Biochemist: The target is a WG repeat-containing protein from Aphanizomenon flos-aquae: MLNTSFLNKEGKLIIPYQFDERMIAGVNQVFFEGLAGVLVNWKWGFINHQGTLLIPPQFENIIVFREGLAPVQINGKWGFIDKVGRFIISPKFDFAATFKEGLAPVRIGDKYRYINKQDKEVISPQFDYADRFNEGLAAVQVNGKWGYIRNPLQKY

The starting minibinder is: MSKDFVGRAHLSGRIFMKTKSGKILFIYVPKSKYESAEEAFEEHYNKYKDELKDLGVTRRDFRELVWMIFP

The structures and binding outcomes here are all predictions, with no measured affinities behind them.

Do Trp67 to Asp and Ile69 to Leu compromise binding? The binder's Trp67 lies against the target's Tyr129, Ala130 and Trp146, while Ile69 has no steady partner.

Structural biologist: No, predicted binding roughly matches the starting design, which remains the current lead. Asp67 hydrogen-bonds to the target's Tyr129, perhaps offsetting the lost ring contacts. Leu69 stays unengaged.

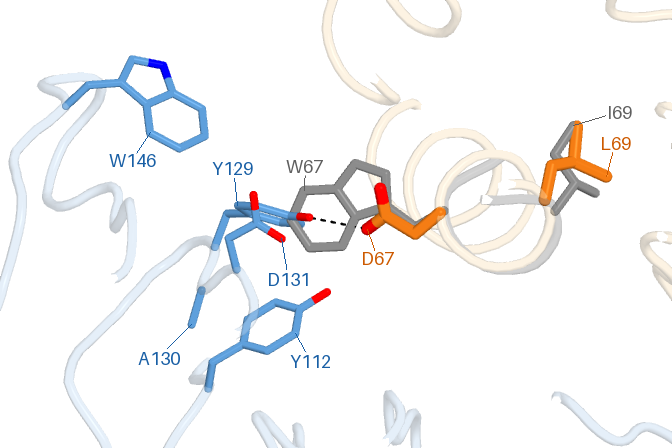
Trp67 to Asp and Ile69 to Leu near target Tyr129 and Trp146, with old side chains gray, new ones orange and target residues blue. In every panel, a dashed line is a polar contact in that particular model; the discussion ignores those that don't recur across predictions.

Biochemist: Do Met68 to Lys and Pro71 to Lys weaken the interaction? Met68 nestles among the target's Asn61, Ile63, Trp78 and Phe95, and Pro71 touches its Val64.

Structural biologist: Yes, the predicted interaction is far weaker, and no reliable pose emerges. Both mutations bring charge to largely hydrophobic surfaces, so either could be responsible.

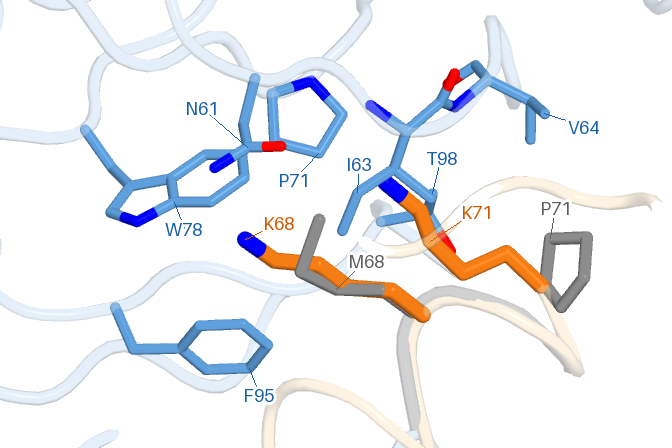
Met68 to Lys and Pro71 to Lys, overlaid on the earlier pose, with target Ile63, Val64, Trp78 and Phe95.

Biochemist: Do Arg60 to Glu and Trp67 to Glu reduce binding? Besides Trp67's contacts, this changes Arg60, which salt-bridges to the target's Asp110, hydrogen-bonds to that loop's backbone and touches its Arg107 and Tyr129.

Structural biologist: Yes, predicted binding drops sharply, leaving the pose uncertain. Since position 67 tolerated Asp, I suspect Glu60, which would face the target's Asp110 with a like charge.

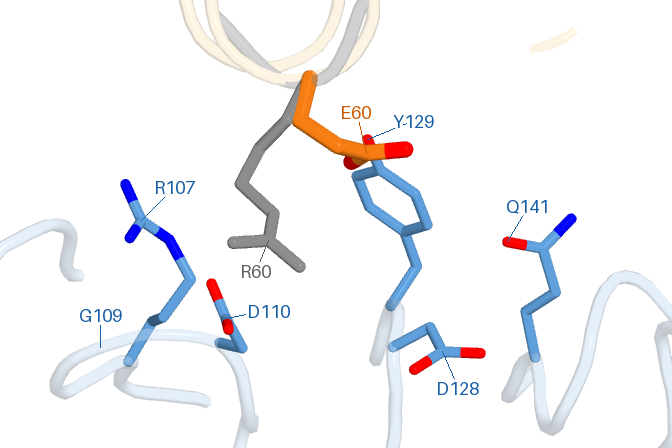
Arg60 to Glu, overlaid on the earlier pose, with target Arg107, Asp110 and Tyr129.

Biochemist: Do Arg63 to Phe and Glu64 to Leu make the binder stickier? Arg63 hydrogen-bonds to the target's Tyr129. Glu64 salt-bridges to its Arg107, hydrogen-bonds to its Tyr112 and rests against its Phe95.

Structural biologist: No, it is predicted to be much less sticky, with no dependable pose. Neither new side chain can make those polar bonds, which may explain the loss.

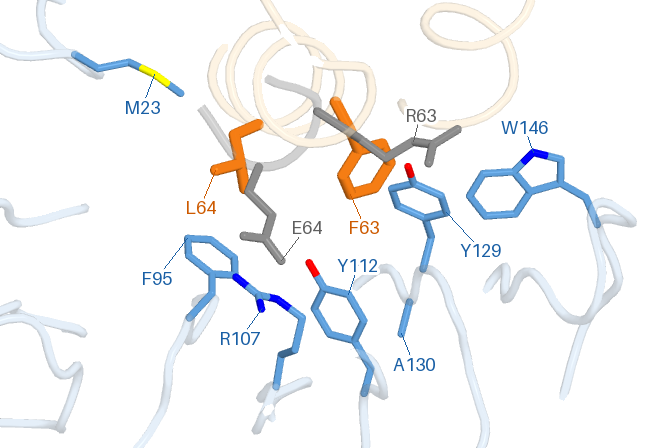
Arg63 to Phe and Glu64 to Leu with target Arg107, Tyr112 and Tyr129.

Biochemist: Should we expect improvement from Arg14 to Gln and Glu64 to Gln? Arg14 touches the target's Ile24, and Glu64 pairs with its Arg107.

Structural biologist: No, expect a steep decline, and the binder cannot be placed with confidence. Gln keeps Glu's shape without its charge, hinting that the salt bridge matters, though losing Arg14 may contribute.

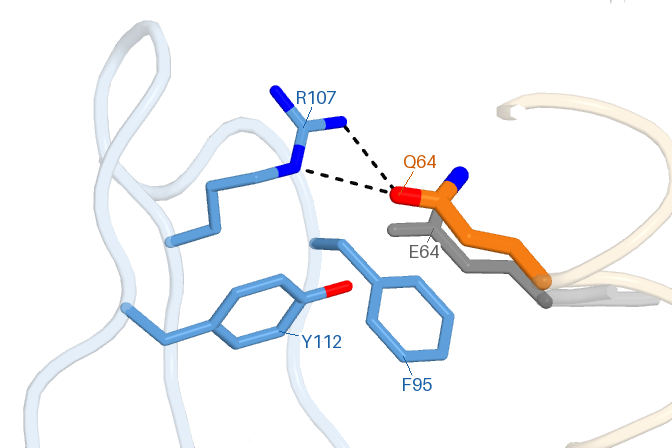
Glu64 to Gln with target Phe95, Arg107 and Tyr112.

Biochemist: Is binding diminished with Phe16 to Ile and Tyr28 to Asp? Phe16 leans on the target's Glu21, while Tyr28 makes no lasting contact.

Structural biologist: No, predicted binding is about the same, so the current lead stays. Neither new residue holds onto the target, suggesting that Phe16's contact is dispensable.

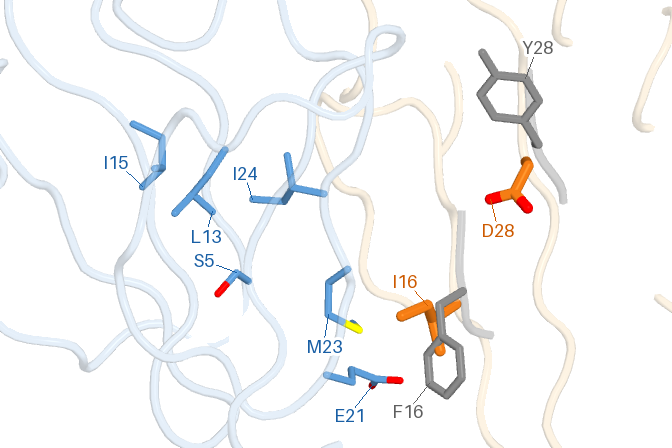
Phe16 to Ile and Tyr28 to Asp with target Ile15, Glu21 and Ile24.

Biochemist: Do Lys47 to Leu and Arg63 to Phe compromise binding? Lys47 has no regular partner, and Arg63 bonds to the target's Tyr129.

Structural biologist: Yes, the prediction is plainly worse. Phe63 settles among the target's Tyr112, Tyr129 and Trp146, and Leu47 makes a backbone hydrogen bond to its Lys12. However, Arg63's hydrogen bond is gone and the binder's Trp67 leaves the target's Trp146. The new packing may not repay those losses.

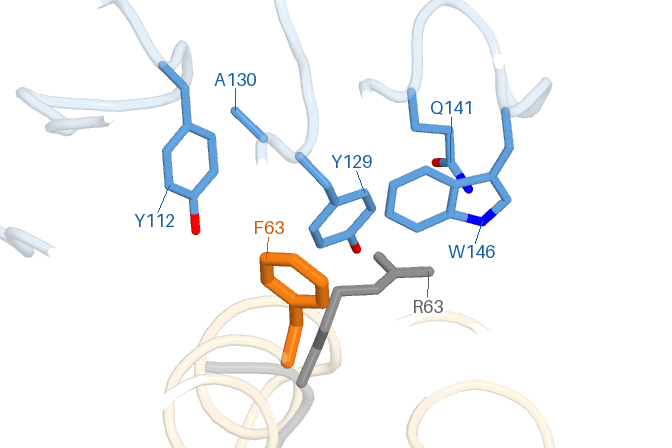
Arg63 to Phe with target Tyr112, Tyr129 and Trp146.

Biochemist: Do Phe16 to Leu and Met68 to Arg weaken the interaction? Phe16 meets the target's Glu21, and Met68 occupies the pocket by its Trp78 and Phe95.

Structural biologist: Yes, the modelled interaction weakens greatly. Leu16 loses contact, as the tolerated Ile did. Arg68 keeps the pocket contacts and hydrogen-bonds to the target's Asn61, but burying its charge probably costs more than that bond returns.

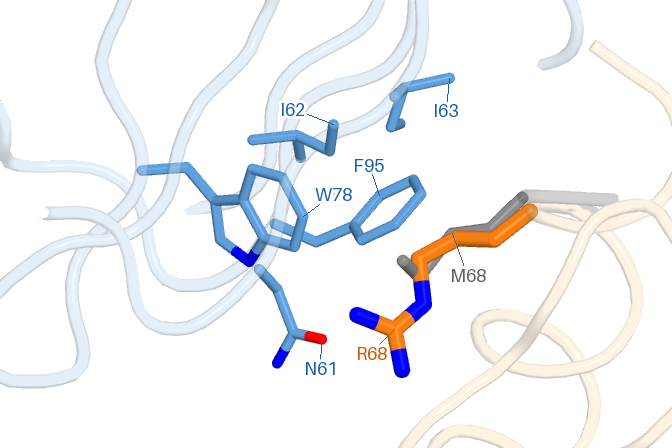
Met68 to Arg with target Asn61, Ile63, Trp78 and Phe95.

Biochemist: Do Ala9 to Ser and Phe70 to Gln reduce binding? Ala9 grazes the target's Trp44 and Asn61, and Phe70 makes a backbone hydrogen bond to its Arg132.

Structural biologist: Yes, computed binding falls a long way. Gln70 keeps that bond, but the binder shifts and Ser9 just brushes the target's Val27. The binder's Gly7 and His10 lose the target's Asn61 and Trp44, respectively. The contacts don't reveal which mutation causes the shift.

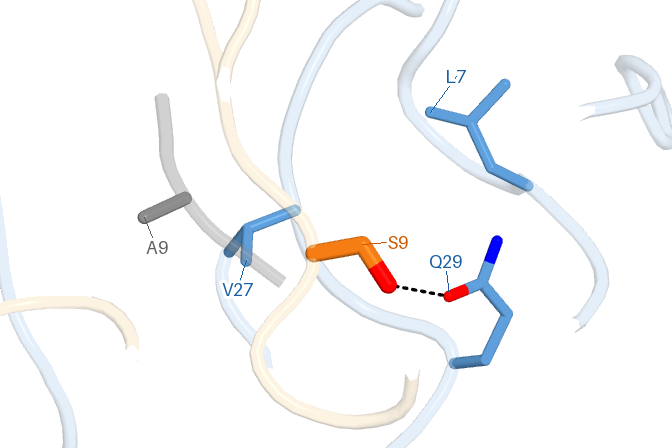
Ala9 to Ser, with the old binder overlaid on the new pose, near target Leu7, Val27 and Gln29.

Biochemist: Do Arg60 to Phe and Pro71 to His make it stickier? Arg60 grips the target's Asp110 loop, and Pro71 sits against its Val64.

Structural biologist: No, it is predicted to be far less sticky, without a trustworthy pose. Phe, like Glu, cannot salt-bridge to the target's Asp110, although replacing Pro71 could also hurt.

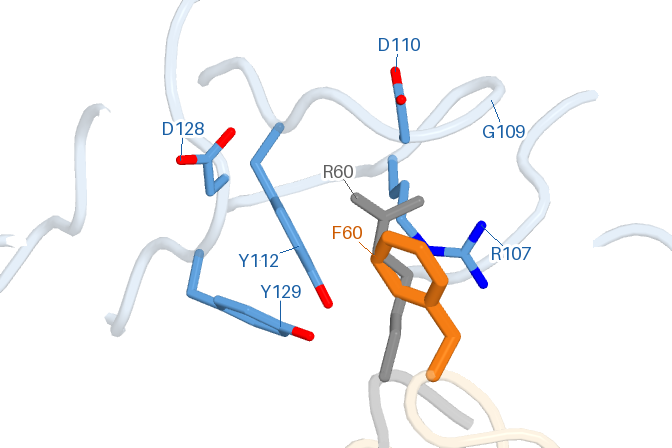
Arg60 to Phe with target Arg107, Gly109 and Asp110.

Biochemist: Should we expect improvement from Trp67 to Tyr and Met68 to His? Trp67 covers the target's Tyr129, Ala130 and Trp146, and Met68 fills the Trp78 pocket.

Structural biologist: No, expect a large decline. The pose moves, with Tyr67 against the target's Tyr129 and Asp131. His68 stays in the pocket and hydrogen-bonds to the target's Ala96 backbone, but a rigid, polar ring may fit less well than flexible Met.

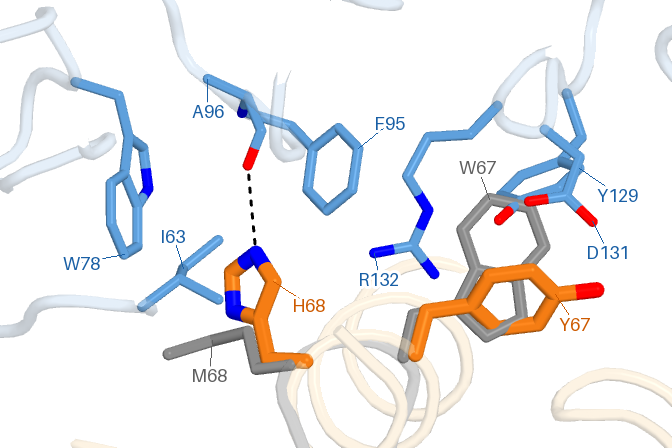
Trp67 to Tyr and Met68 to His with target Trp78, Phe95, Ala96 and Tyr129.

Biochemist: Is binding diminished with Val6 to Arg and Phe26 to Arg? Val6 has no steady contact, while Phe26 lies against the target's Ile15 and Ile24.

Structural biologist: No, predicted binding is enhanced, and this variant becomes the current lead. Neither arginine engages the target consistently, so the contacts don't explain the gain.

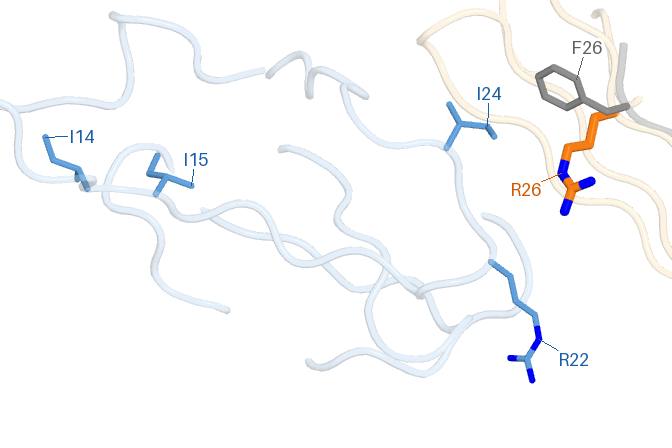
Phe26 to Arg with target Ile15, Arg22 and Ile24.

Biochemist: Do His10 to Met and Glu64 to Met compromise binding relative to this new lead? His10 touches the target's Trp44, and Glu64 bonds to its Arg107 and Tyr112.

Structural biologist: Yes, severely, according to the prediction. The pose shifts, though Met10 still meets the target's Trp44. Met64 touches its Trp78 and Phe95 but makes neither polar bond, again suggesting that position 64 needs its negative charge.

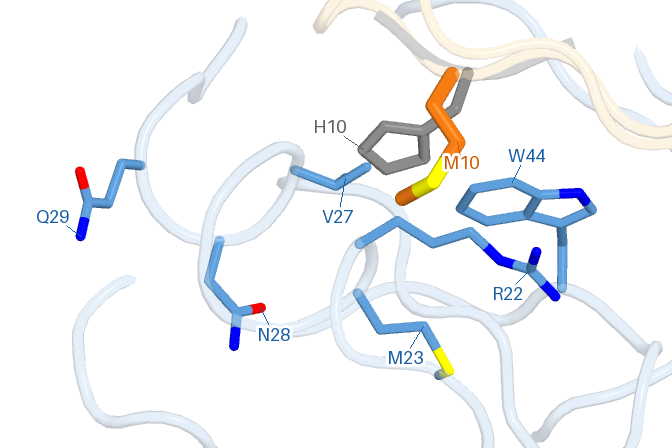
His10 to Met with target Val27, Gln29 and Trp44.

Biochemist: Do Arg26 to Leu and Met68 to Arg weaken the interaction? Arg26 has no stable partner, and Met68 sits in the target's Trp78 pocket.

Structural biologist: Yes, the computed interaction is much weaker. Leu26 stays unengaged, while Arg68 hydrogen-bonds to the target's Asn61 and Ile62 backbone. Buried charge is again the likely problem, though undoing Arg26 may add to it.

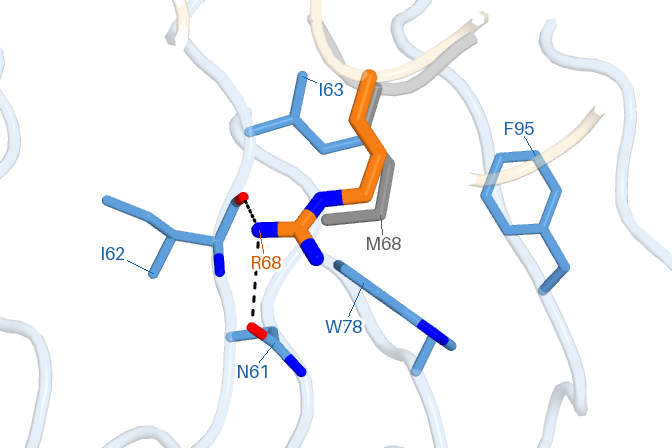
Met68 to Arg with target Asn61, Ile62, Trp78 and Phe95.

Biochemist: Do Ser12 to Asp and Trp67 to Asp reduce binding? Ser12 has no steady contact, and in the current lead Trp67 touches only the target's Ala130.

Structural biologist: No, predicted binding increases, making this the current lead. Asp67 hydrogen-bonds to the target's Tyr129, Asp12 skims its Ile24, and the binder's Arg14 gains a salt bridge to its Glu21. These polar bonds may help, but Asp67 accompanied no gain earlier, so neither mutation can take sole credit.

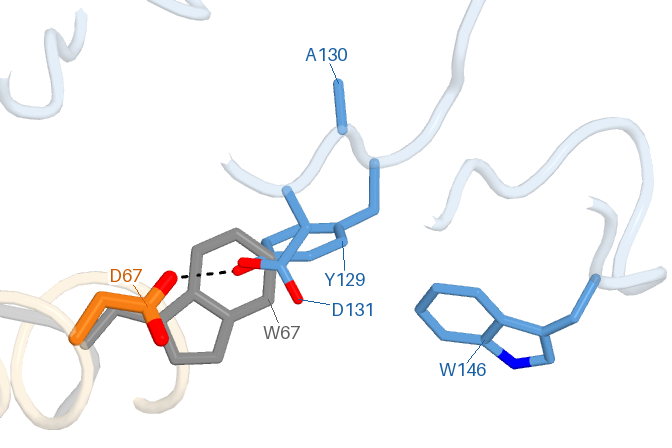
Trp67 to Asp with target Tyr129, Ala130 and Trp146.

Biochemist: Do Gly7 to Ala and Ser32 to Asp make it stickier? Gly7's backbone hydrogen-bonds to the target's Asn61, and Ser32 has no lasting partner.

Structural biologist: No, it is predicted to be about equally sticky, so the current lead stands. Ala7 keeps the bond, which needs no side chain, and Asp32 stays unengaged.

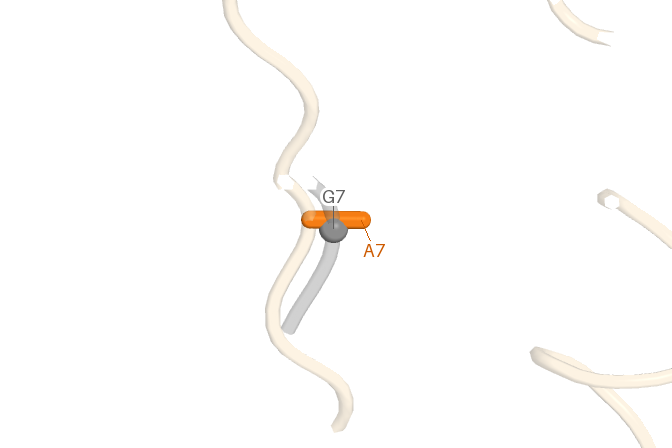
Gly7 to Ala, with no target residue close enough to be drawn.

Biochemist: Which design is best overall?

Structural biologist: The one carrying Val6 to Arg, Ser12 to Asp, Phe26 to Arg and Trp67 to Asp. It is predicted to bind far better than the starting design, with a confidently modelled interface: MSKDFRGRAHLDGRIFMKTKSGKILRIYVPKSKYESAEEAFEEHYNKYKDELKDLGVTRRDFRELVDMIFP

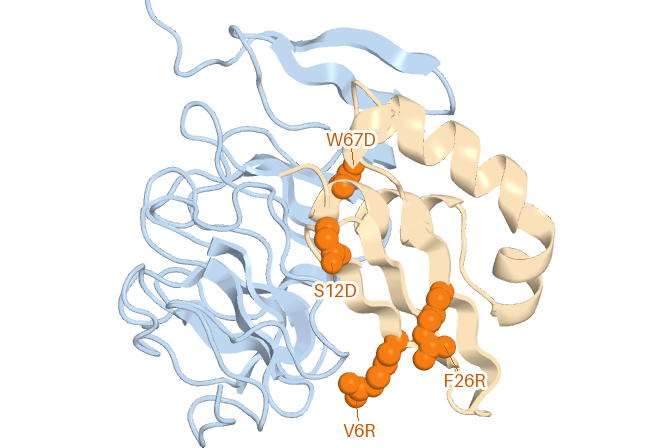
The final complex, with the target pale blue, the binder pale orange and side chains that differ from the start as orange spheres.

Biochemist: What does this target want from a binder?

Structural biologist: Mutations came in pairs, so individual roles are inferred. On the binder's second helix, the predictions favor flexible, hydrophobic Met68 in the target's Ile63, Trp78 and Phe95 pocket. Around it they favor matched polar residues: Glu64 for the target's Arg107 and Tyr112, Arg60 for its Asp110, and Arg63 for its Tyr129, which Asp67 can also engage.

Elsewhere, the favored design sets Arg8 and Arg14 against the target's Glu21, His10 against its Trp44, and nonpolar Leu11 and Pro71 against its Val64. Aromatic rings at binder positions 16, 26 and 67 appear dispensable. The predictions argue against charged or polar side chains at 68, removing the charges at 60 and 64, and trading the helix's polar bonds for extra hydrophobic contact.